Substitutions in an antibody Fv against an ArsR family regulator

The target is a bacterial transcriptional regulator of the ArsR family.

Target sequence: MQAHTSRATRREPDTQDADEAGPKPDRATAELVEALKALASDKRLAVLGWLRDPVKHFPPQRDGDLVRDGVCAVFLADKLGVSQPTLHRHMQQLISAGLVVAKRTRQWTFYRRDERRIAAVAARIGQVV

Starting Fv, with VH and VL each numbered sequentially: VH: EVQLVESGGGVVQPGRSLRLSCAASGFTFSSYFMHWVRQAPGKGPEWVAVITDTGSYKHSADSVKGRFTISRDNSFNTLYLQMNSLGPEDTAVYYCARTSSEIDSPGGFFALDFWGQGTLVTVSS VL: QSVLTQPPSVSGAPGQRVTISCTGSSSNLGRFYSVHWYQQLPGRAPKLLIFDNNKRPSGVPDRFSGSKSGTSASLAITGLQTEDEAYYYCQSWDSSLRAQVFGGGTKVTVL

A model of the two together, with the target as the first chain:
């Protein structure tokens, strides 16, 4: 660990080489940016909030347990007040960022939080912001 | 033949408790969501509570929330309703009912395709 | 008052058509929730008559039919028979109350 990199307020920002713009890949930073892009929506934040305690927000489901399998797309689209194609686009952004897991059973799609990934993103935000 | 037989009704004083049972037979009880529905004299039905097939989720009407608890014992094919702090407004015939297996939509899940004959609960001083 | 509004009674002669309305709101029939209908003969428990808006369980004659549009639903009985004299209730989920809700009931009288 380089002792002076972080204190460069002393300048460092000092962690200089980490400050370079451009093509140098940093997989952890890119993954965080994709998660932050996925979270930058009032609708997607609302969905994640409801999925934290789905039995509080949604009626019982026959073809999928609200907790074990998640909330069906129909219930989510209805509560958001959007079409199912619009809901699908929102959920794909959350899935691509690893924040939500989808399960299809028969002709229904159910969505639940990936709690490990969400906790990791939250921790990483606290480290860098 | 599907059967649902409620029991445990009777006359009780206000503030008392009562426990209703519903014995199920003729179908795979553990595969069905179950409900309690009540009907006061001269009125339409009022939904009371639902329990999922495993008992993992329960939900009840606001009028009984905190006072009534739905439960089930799948090994004895029995549904229960524990009713506490009873008042005159709880006087009704209480029906045990099951969810229809013919529903093909999550949003239409709540059709009740078989009802017991009910047990009368009267709350009076 | 019931969350779902039904006329208190309707009547018809044998062989005629009667309809029973069920009027709700944007928190129940105005959403994707299905309406279900029950027949209750005197002294008996309700019996499922129509589910998922317009489907009949086995054993229910095709002279019973249902429909749903907007915040309203309708049950129709064609070829009215004396055994159809009963109370009829509509039912749906209400997202505001987070509860099943029933109509107050309609008595069908066969003249």
């Amino acid at each position: 660990m380089q002792a002076h990199t972080s204190r460069a307020t002393r300048r460092e920002p000092d962690t200089q080489d980490a400050d370079e713009a451009g093509p140098k890949p940093d997989r952890a930073t890119a993954e965080l940016v994709e998660a932050l892009k996925a979270l930058a929506s009032d609708k997607r934040l609302a969905v994640l909030g409801w999925l934290r305690d789905p039995v509080k927000h949604f009626p019982p489901q026959r073809d999928g347990d609200l907790v074990r399998d998640g909330v069906c797309a129909v219930f989510l689209a209805d509560k958001l007040g959007v079409s199912q194609p619009t809901l699908h686009r929102h959920m794909q952004q959350l899935i691509s960022a690893g924040l939500v897991v989808a399960k299809r059973t028969r002709q229904w799609t159910f969505y639940r939080r990936d709690e490990r990934r969400i906790a990791a993103v939250a921790a990483r935000i606290g480290q860098v912001v | 033949e599907v059967q649902l037989v409620e029991s445990g009704g009777g006359v009780v004083q206000p503030g008392r408790s009562l426990r209703l049972s519903c014995a199920a037979s003729g179908f795979t009880f553990s595969s069905y969501f179950m409900h309690w529905v009540r009907q006061a004299p001269g009125k339409g039905p009022e939904w009371v509570a639902v329990i999922t097939d495993t008992g993992s989720y329960k939900h009840s009407a606001d009028s009984v929330k905190g006072r009534f608890t739905i439960s089930r014992d799948n090994s004895f094919n029995t549904l229960y309703l524990q009713m506490n702090s009873l008042g005159p407004e709880d006087t009704a015939v209480y029906y045990c009912a099951r969810t229809s297996s013919e529903i093909d939509s999550p949003g239409g899940f709540f059709a009740l395709d078989f009802w017991g004959q009910g047990t009368l609960v009267t709350v009076s001083s | 008052q019931s969350v779902l509004t039904q006329p208190p009674s309707v009547s018809g002669a044998p062989g005629q058509r009667v309809t029973i309305s069920c009027t709700g709101s944007s928190s129940n029939l105005g959403r994707f929730y299905s309406v279900h209908w029950y027949q209750q003969l005197p002294g008996r428990a309700p019996k499922l008559l129509i589910f998922d808006n317009n489907k009949r369980p086995s054993g229910v004659p095709d002279r019973f039919s249902g429909s749903k549009s907007g915040t309203s639903a309708s049950l129709a009985i064609t070829g009215l028979q004396t055994e159809d004299e009963a109370y009829y209730y509509c039912q749906s989920w209400d997202s505001s109350l987070r509860a099943q809700v029933f109509g107050g009931g309609t008595k069908v009288t066969v003249l």

All structures and outcomes here are computed predictions rather than laboratory measurements.

1. What happens when VH H59W, in CDR-H2, joins VH S101D and F109L, in CDR-H3? VH His59 has no steady target contact, Ser101 makes a backbone hydrogen bond to target Arg62, and Phe109 rests against that arginine.

Result: The trio is expected to enhance affinity and gives the new parent sequence. VH Trp59 lies against target Phe58, Pro59 and Pro60, while VH Asp101 keeps the backbone bond and Leu109 loses contact. A broad aromatic ring plausibly suits this proline-rich loop, though no single substitution can take the credit.

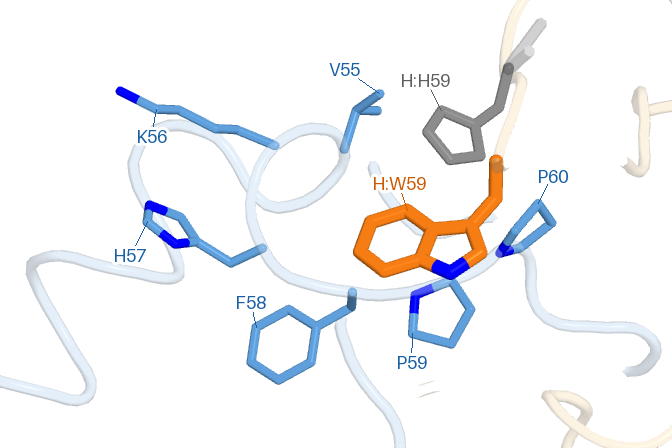
VH H59W beside target Phe58, Pro59 and Pro60, with the old side chain gray, the new one orange and target residues blue. Dashes in these pictures mark polar contacts in a single prediction; the discussion ignores those that don't recur across predictions.

2. What does VL R98N do in CDR-L3? The arginine hydrogen-bonds to the backbone of target His57 and sits near target Lys79.

Result: Affinity is expected to be greatly enhanced, and this becomes the parent sequence. VL Asn98 bonds to the backbone of target Val55 and Lys56, and VH Trp59 gains bonds to the backbone of target Val55 and Phe58. Removing a long, positive side chain probably relieves repulsion from Lys79.

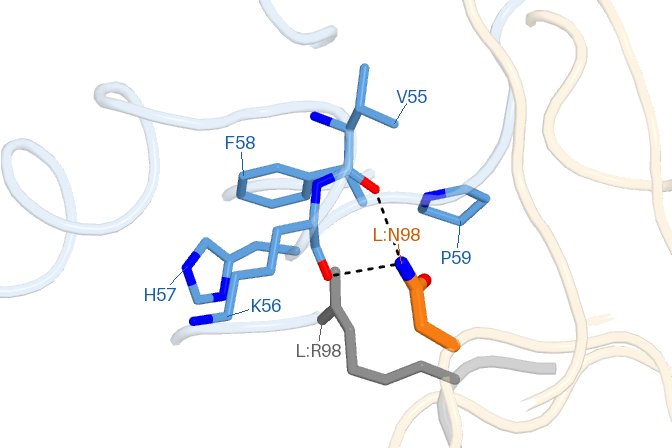
VL R98N with target Val55, Lys56 and His57.

3. How do VH Y32H, in CDR-H1, and VH T99E and D104K, in CDR-H3, fare together? VH Thr99 grazes target Arg62, and the other two make no steady contact.

Result: They are expected to reduce affinity sharply and are dropped. No reliable binding pose emerges, so contacts cannot identify the cause.

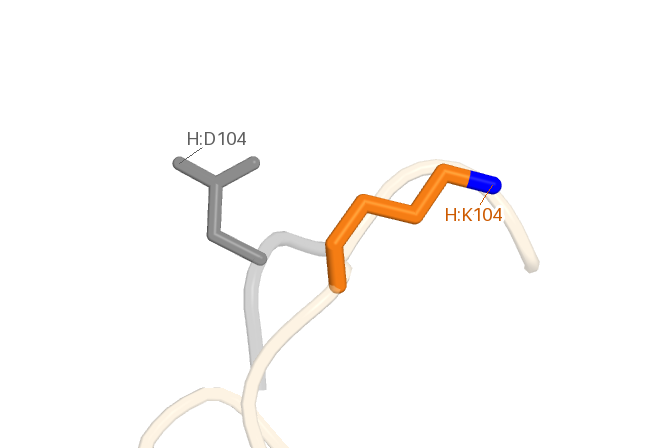
VH D104K, with no target residue near enough to draw.

4. What about VH T99E alone, placing an acid where threonine brushes target Arg62?

Result: This too is expected to reduce affinity greatly, and VH Thr99 stays. The complex cannot be modelled with confidence. A nearby opposite charge does not guarantee a salt bridge, and the base of CDR-H3 may lack room for a longer, charged side chain.

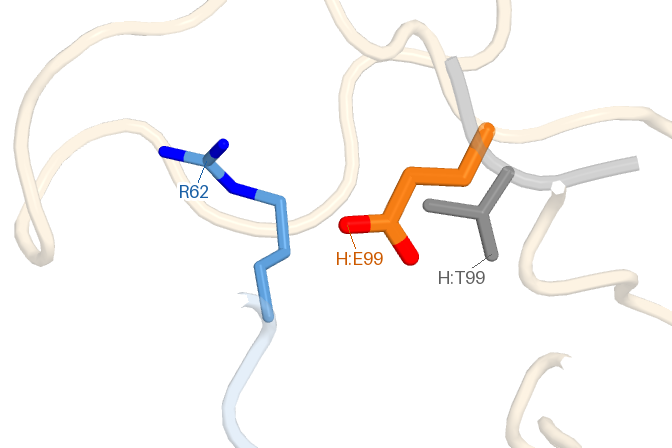
VH T99E beside target Arg62.

5. Does VH S56N matter in CDR-H2, where serine now has no steady target contact?

Result: Predicted affinity is about the same, so the parent sequence stands. VH Asn56 only skims target Asp65 and Arg68, probably too lightly to contribute.

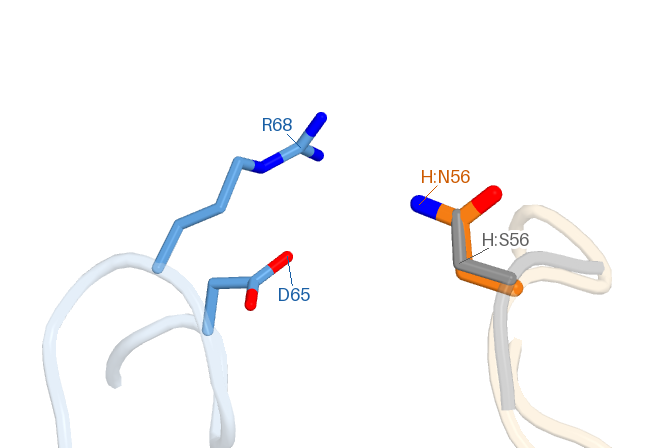
VH S56N with target Asp65 and Arg68.

6. What follows from VH Y57W, in CDR-H2, with VH S105W and P106G, in CDR-H3? VH Tyr57 contacts target Val55 and Val67 and hydrogen-bonds to Asp65. VH Ser105 grazes target Trp108, and VH Pro106 sits against target Cys72 and Trp108.

Result: The step is expected to reduce affinity greatly and is discarded. The Fv adopts a different pose, with VH Trp57 on target Glu115 and Ala119, VH Trp105 among target residues including Leu32, Arg117 and Val121, and VH Gly106 making a backbone bond to target Arg116. Added bulk and a looser loop may spoil the original fit.

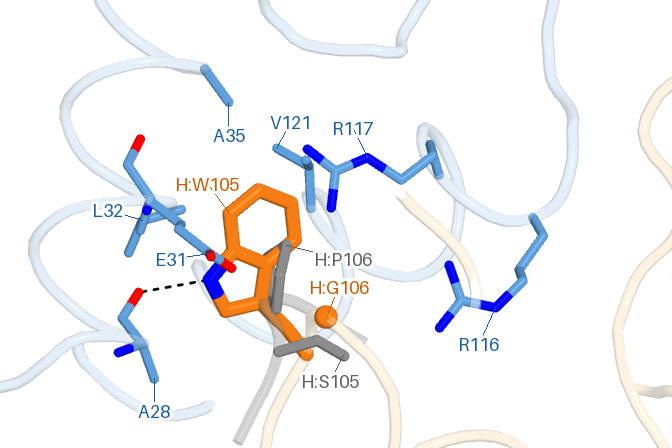
VH S105W and P106G with target Leu32, Arg116, Arg117 and Val121.

7. What if VH T99E is paired with VH E102R in CDR-H3? VH Thr99 lightly touches target Arg62, while VH Glu102 has no steady target partner.

Result: Expected affinity is much reduced, and the pair is set aside. There is no trustworthy pose to inspect, but step 4 suggests that T99E suffices to explain the loss.

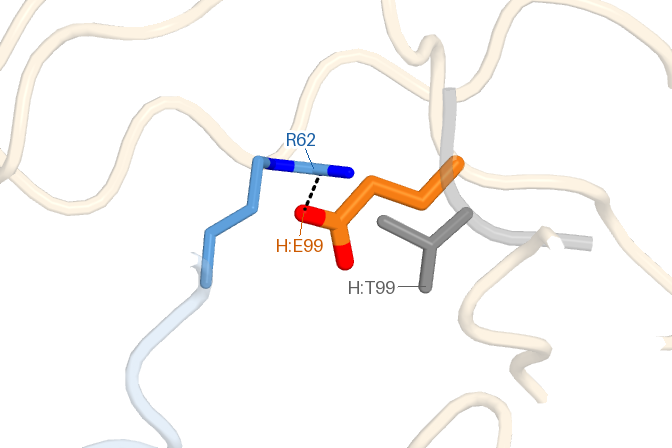
VH T99E near target Arg62.

8. How does CDR-H3 respond to VH G107A, where glycine brushes target Pro60 and Phe75?

Result: Affinity is expected to hold steady, and the glycine is retained. VH Ala107 makes no lasting contact, although VL Arg31 gains a bond to the backbone of target Asp78. A methyl group seems to be tolerated.

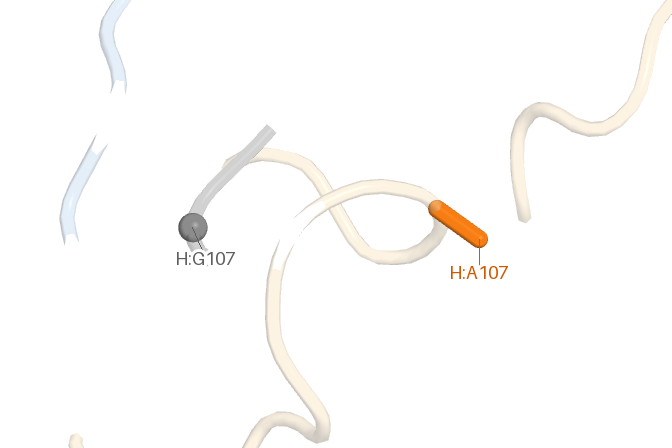
VH G107A, with no target residue within drawing distance.

9. What comes of three rings in CDR-H3, through VH T99Y, P106H and G108F? VH Thr99 grazes target Arg62, VH Pro106 meets target Cys72 and Trp108, and VH Gly108 skims target Pro60 and Phe75.

Result: The combination is expected to reduce affinity severely and goes no further. Its pose is uncertain. Crowding or an altered loop shape is plausible, but the effects cannot be separated.

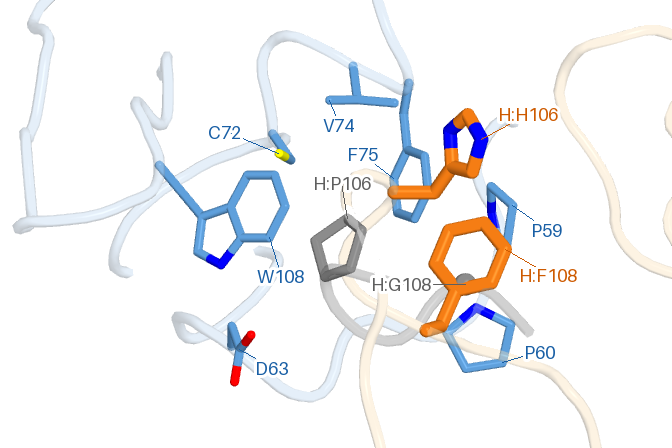
VH P106H and G108F overlaid on the parent pose, near target Pro60, Cys72, Phe75 and Trp108.

10. What does one extra carbon do in VH V50I? This CDR-H2 valine only just reaches target Pro60.

Result: It is expected to reduce affinity, so valine stays. VH Ile50 and Thr52 now press on target Pro60, but VH Phe33 loses that contact. VH Trp59 gains packing on target Phe58 while losing its packing and hydrogen bond with target Val55. The larger side chain seems to displace well-placed neighbours.

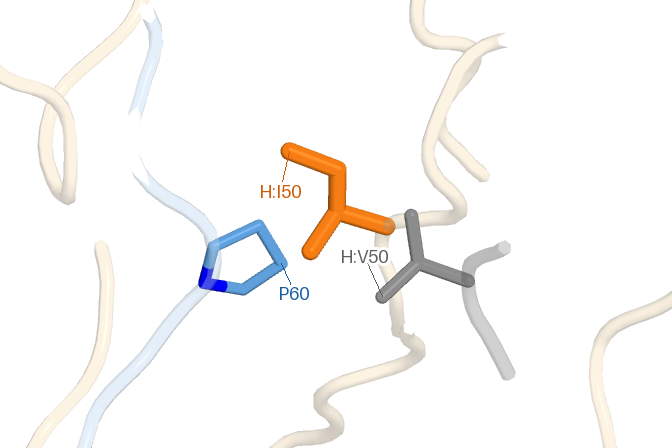
VH V50I beside target Pro60.

11. What changes with VL N98S, given that asparagine bonds to the backbone of target Val55 and Lys56?

Result: Little change in affinity is expected, and the parent sequence is kept. VL Ser98 has no steady contact, while others shift, with VH Ile103 engaging target Arg62. The gain in step 2 therefore probably owes more to removing arginine than to asparagine's bonds.

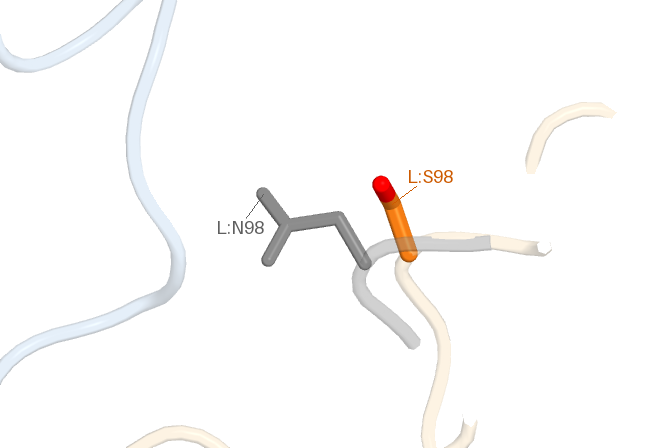
VL N98S, with no target residue close enough to show.

12. How do VH S100Y, G108E and F110L act together in CDR-H3? VH Ser100 makes a backbone bond to target Arg62, VH Gly108 brushes target Pro60 and Phe75, and VH Phe110 leans on that same proline.

Result: Affinity is expected to be greatly reduced, and none is kept. With no dependable pose, the cause is unclear, though bulk and charge may fit poorly in the glycine's nonpolar surroundings.

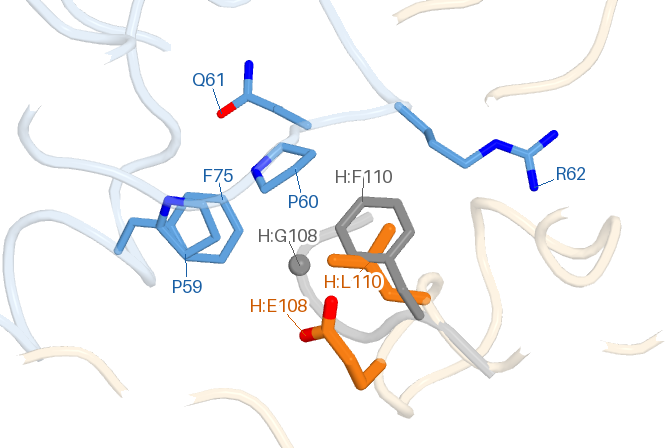
VH G108E and F110L overlaid on the parent pose, near target Pro60, Arg62 and Phe75.

13. What if two aromatics become aliphatic, through VH Y57V and F110L? VH Tyr57 touches target Val55 and Val67 and bonds to Asp65, while VH Phe110 contacts target Pro60.

Result: The pair is expected to reduce affinity and is not adopted. The smaller residues still reach the target valines and proline, but VH Val57 loses target Asp65, which bonds to VH Ser56 instead. Hydrogen bonds from VH Trp59, VH Ser100 and VL Tyr33 also lapse, suggesting that one or both rings help align the wider interface.

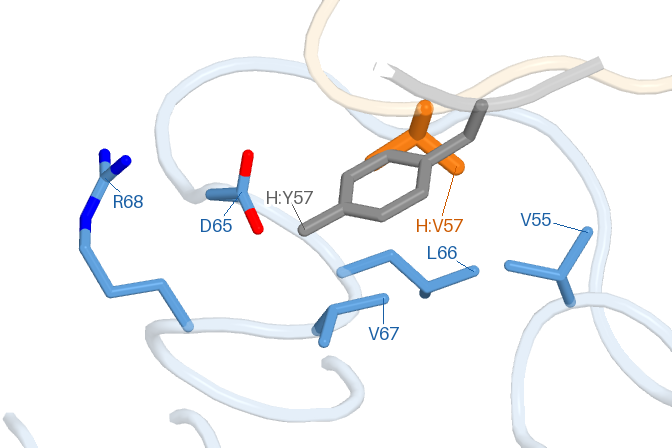
VH Y57V with target Val55, Asp65 and Val67.

14. What does VH G107D do where glycine lightly meets target Pro60 and Phe75?

Result: It is expected to reduce affinity steeply, so the parent sequence stands. No convincing pose is found. Since alanine is tolerated, aspartate's charge or greater size is a likelier cause than the loss of glycine itself.

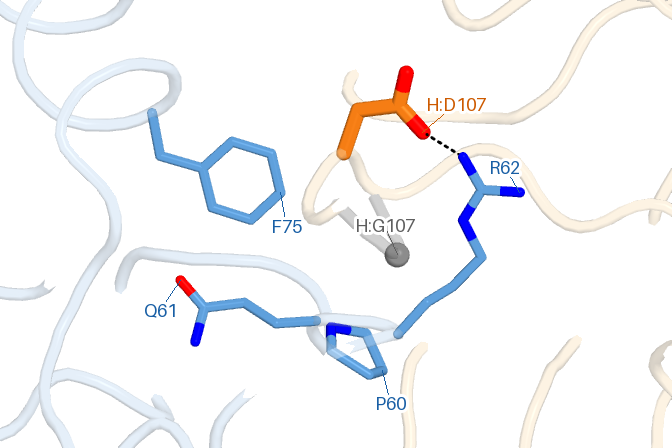
VH G107D with target Pro60, Gln61, Arg62 and Phe75.

15. What is the effect of VH I103P, in CDR-H3, with VL F32I, in CDR-L1? VH Ile103 has no steady contact, and VL Phe32 lies on helical target residues Val74, Phe75 and Asp78.

Result: Together they are expected to enhance affinity and enter the parent sequence. VH Pro103 rests against target Arg62, while VL Ile32 keeps target Phe75 and Asp78 but gives up Val74. Proline may steady the loop, although either substitution could supply the gain.

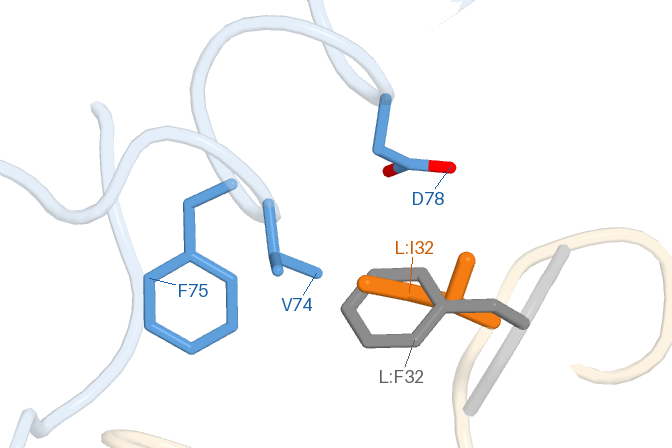
VL F32I with target Val74, Phe75 and Asp78.

The best design comes from step 15 and carries VH H59W, S101D, I103P and F109L with VL F32I and R98N. Its expected affinity is greatly enhanced over the start, and its interface is confidently modelled.

Final sequence: VH: EVQLVESGGGVVQPGRSLRLSCAASGFTFSSYFMHWVRQAPGKGPEWVAVITDTGSYKWSADSVKGRFTISRDNSFNTLYLQMNSLGPEDTAVYYCARTSDEPDSPGGLFALDFWGQGTLVTVSS VL: QSVLTQPPSVSGAPGQRVTISCTGSSSNLGRIYSVHWYQQLPGRAPKLLIFDNNKRPSGVPDRFSGSKSGTSASLAITGLQTEDEAYYYCQSWDSSLNAQVFGGGTKVTVL

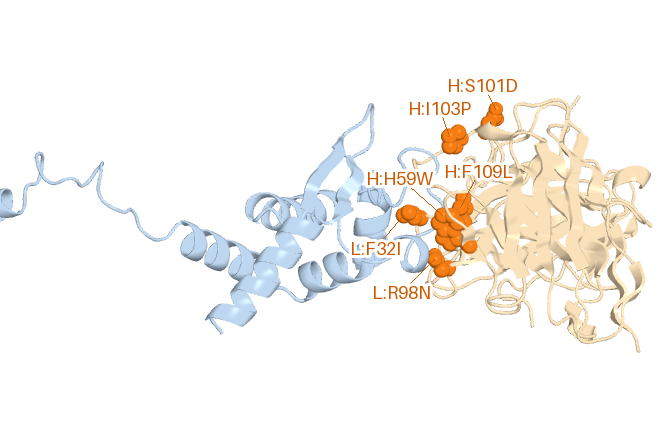
The final complex, with the target pale blue, the binder pale orange and side chains that differ from the start as orange spheres.

What, then, does this target want? The predictions favor rings around its loop from Pro59 to Arg62, supplied by VH Phe33, Trp59, Pro103 and Phe110 and VL Trp93. They also favor VH Tyr57, which combines nonpolar packing with a bond to target Asp65, and compact VH Pro106 against target Cys72 and Trp108. On the target helix, hydrophobic VL Ile32 covers Phe75 and positive VL Arg31 forms a salt bridge with Asp78. VL position 98, near target Lys79, does better with a small, neutral, polar side chain than with arginine.

The predictions disfavor acids at VH positions 99 and 107, extra bulk at VH position 50, shrinking VH Tyr57 and Phe110 together, and combinations that load the small residues of CDR-H3 with large side chains.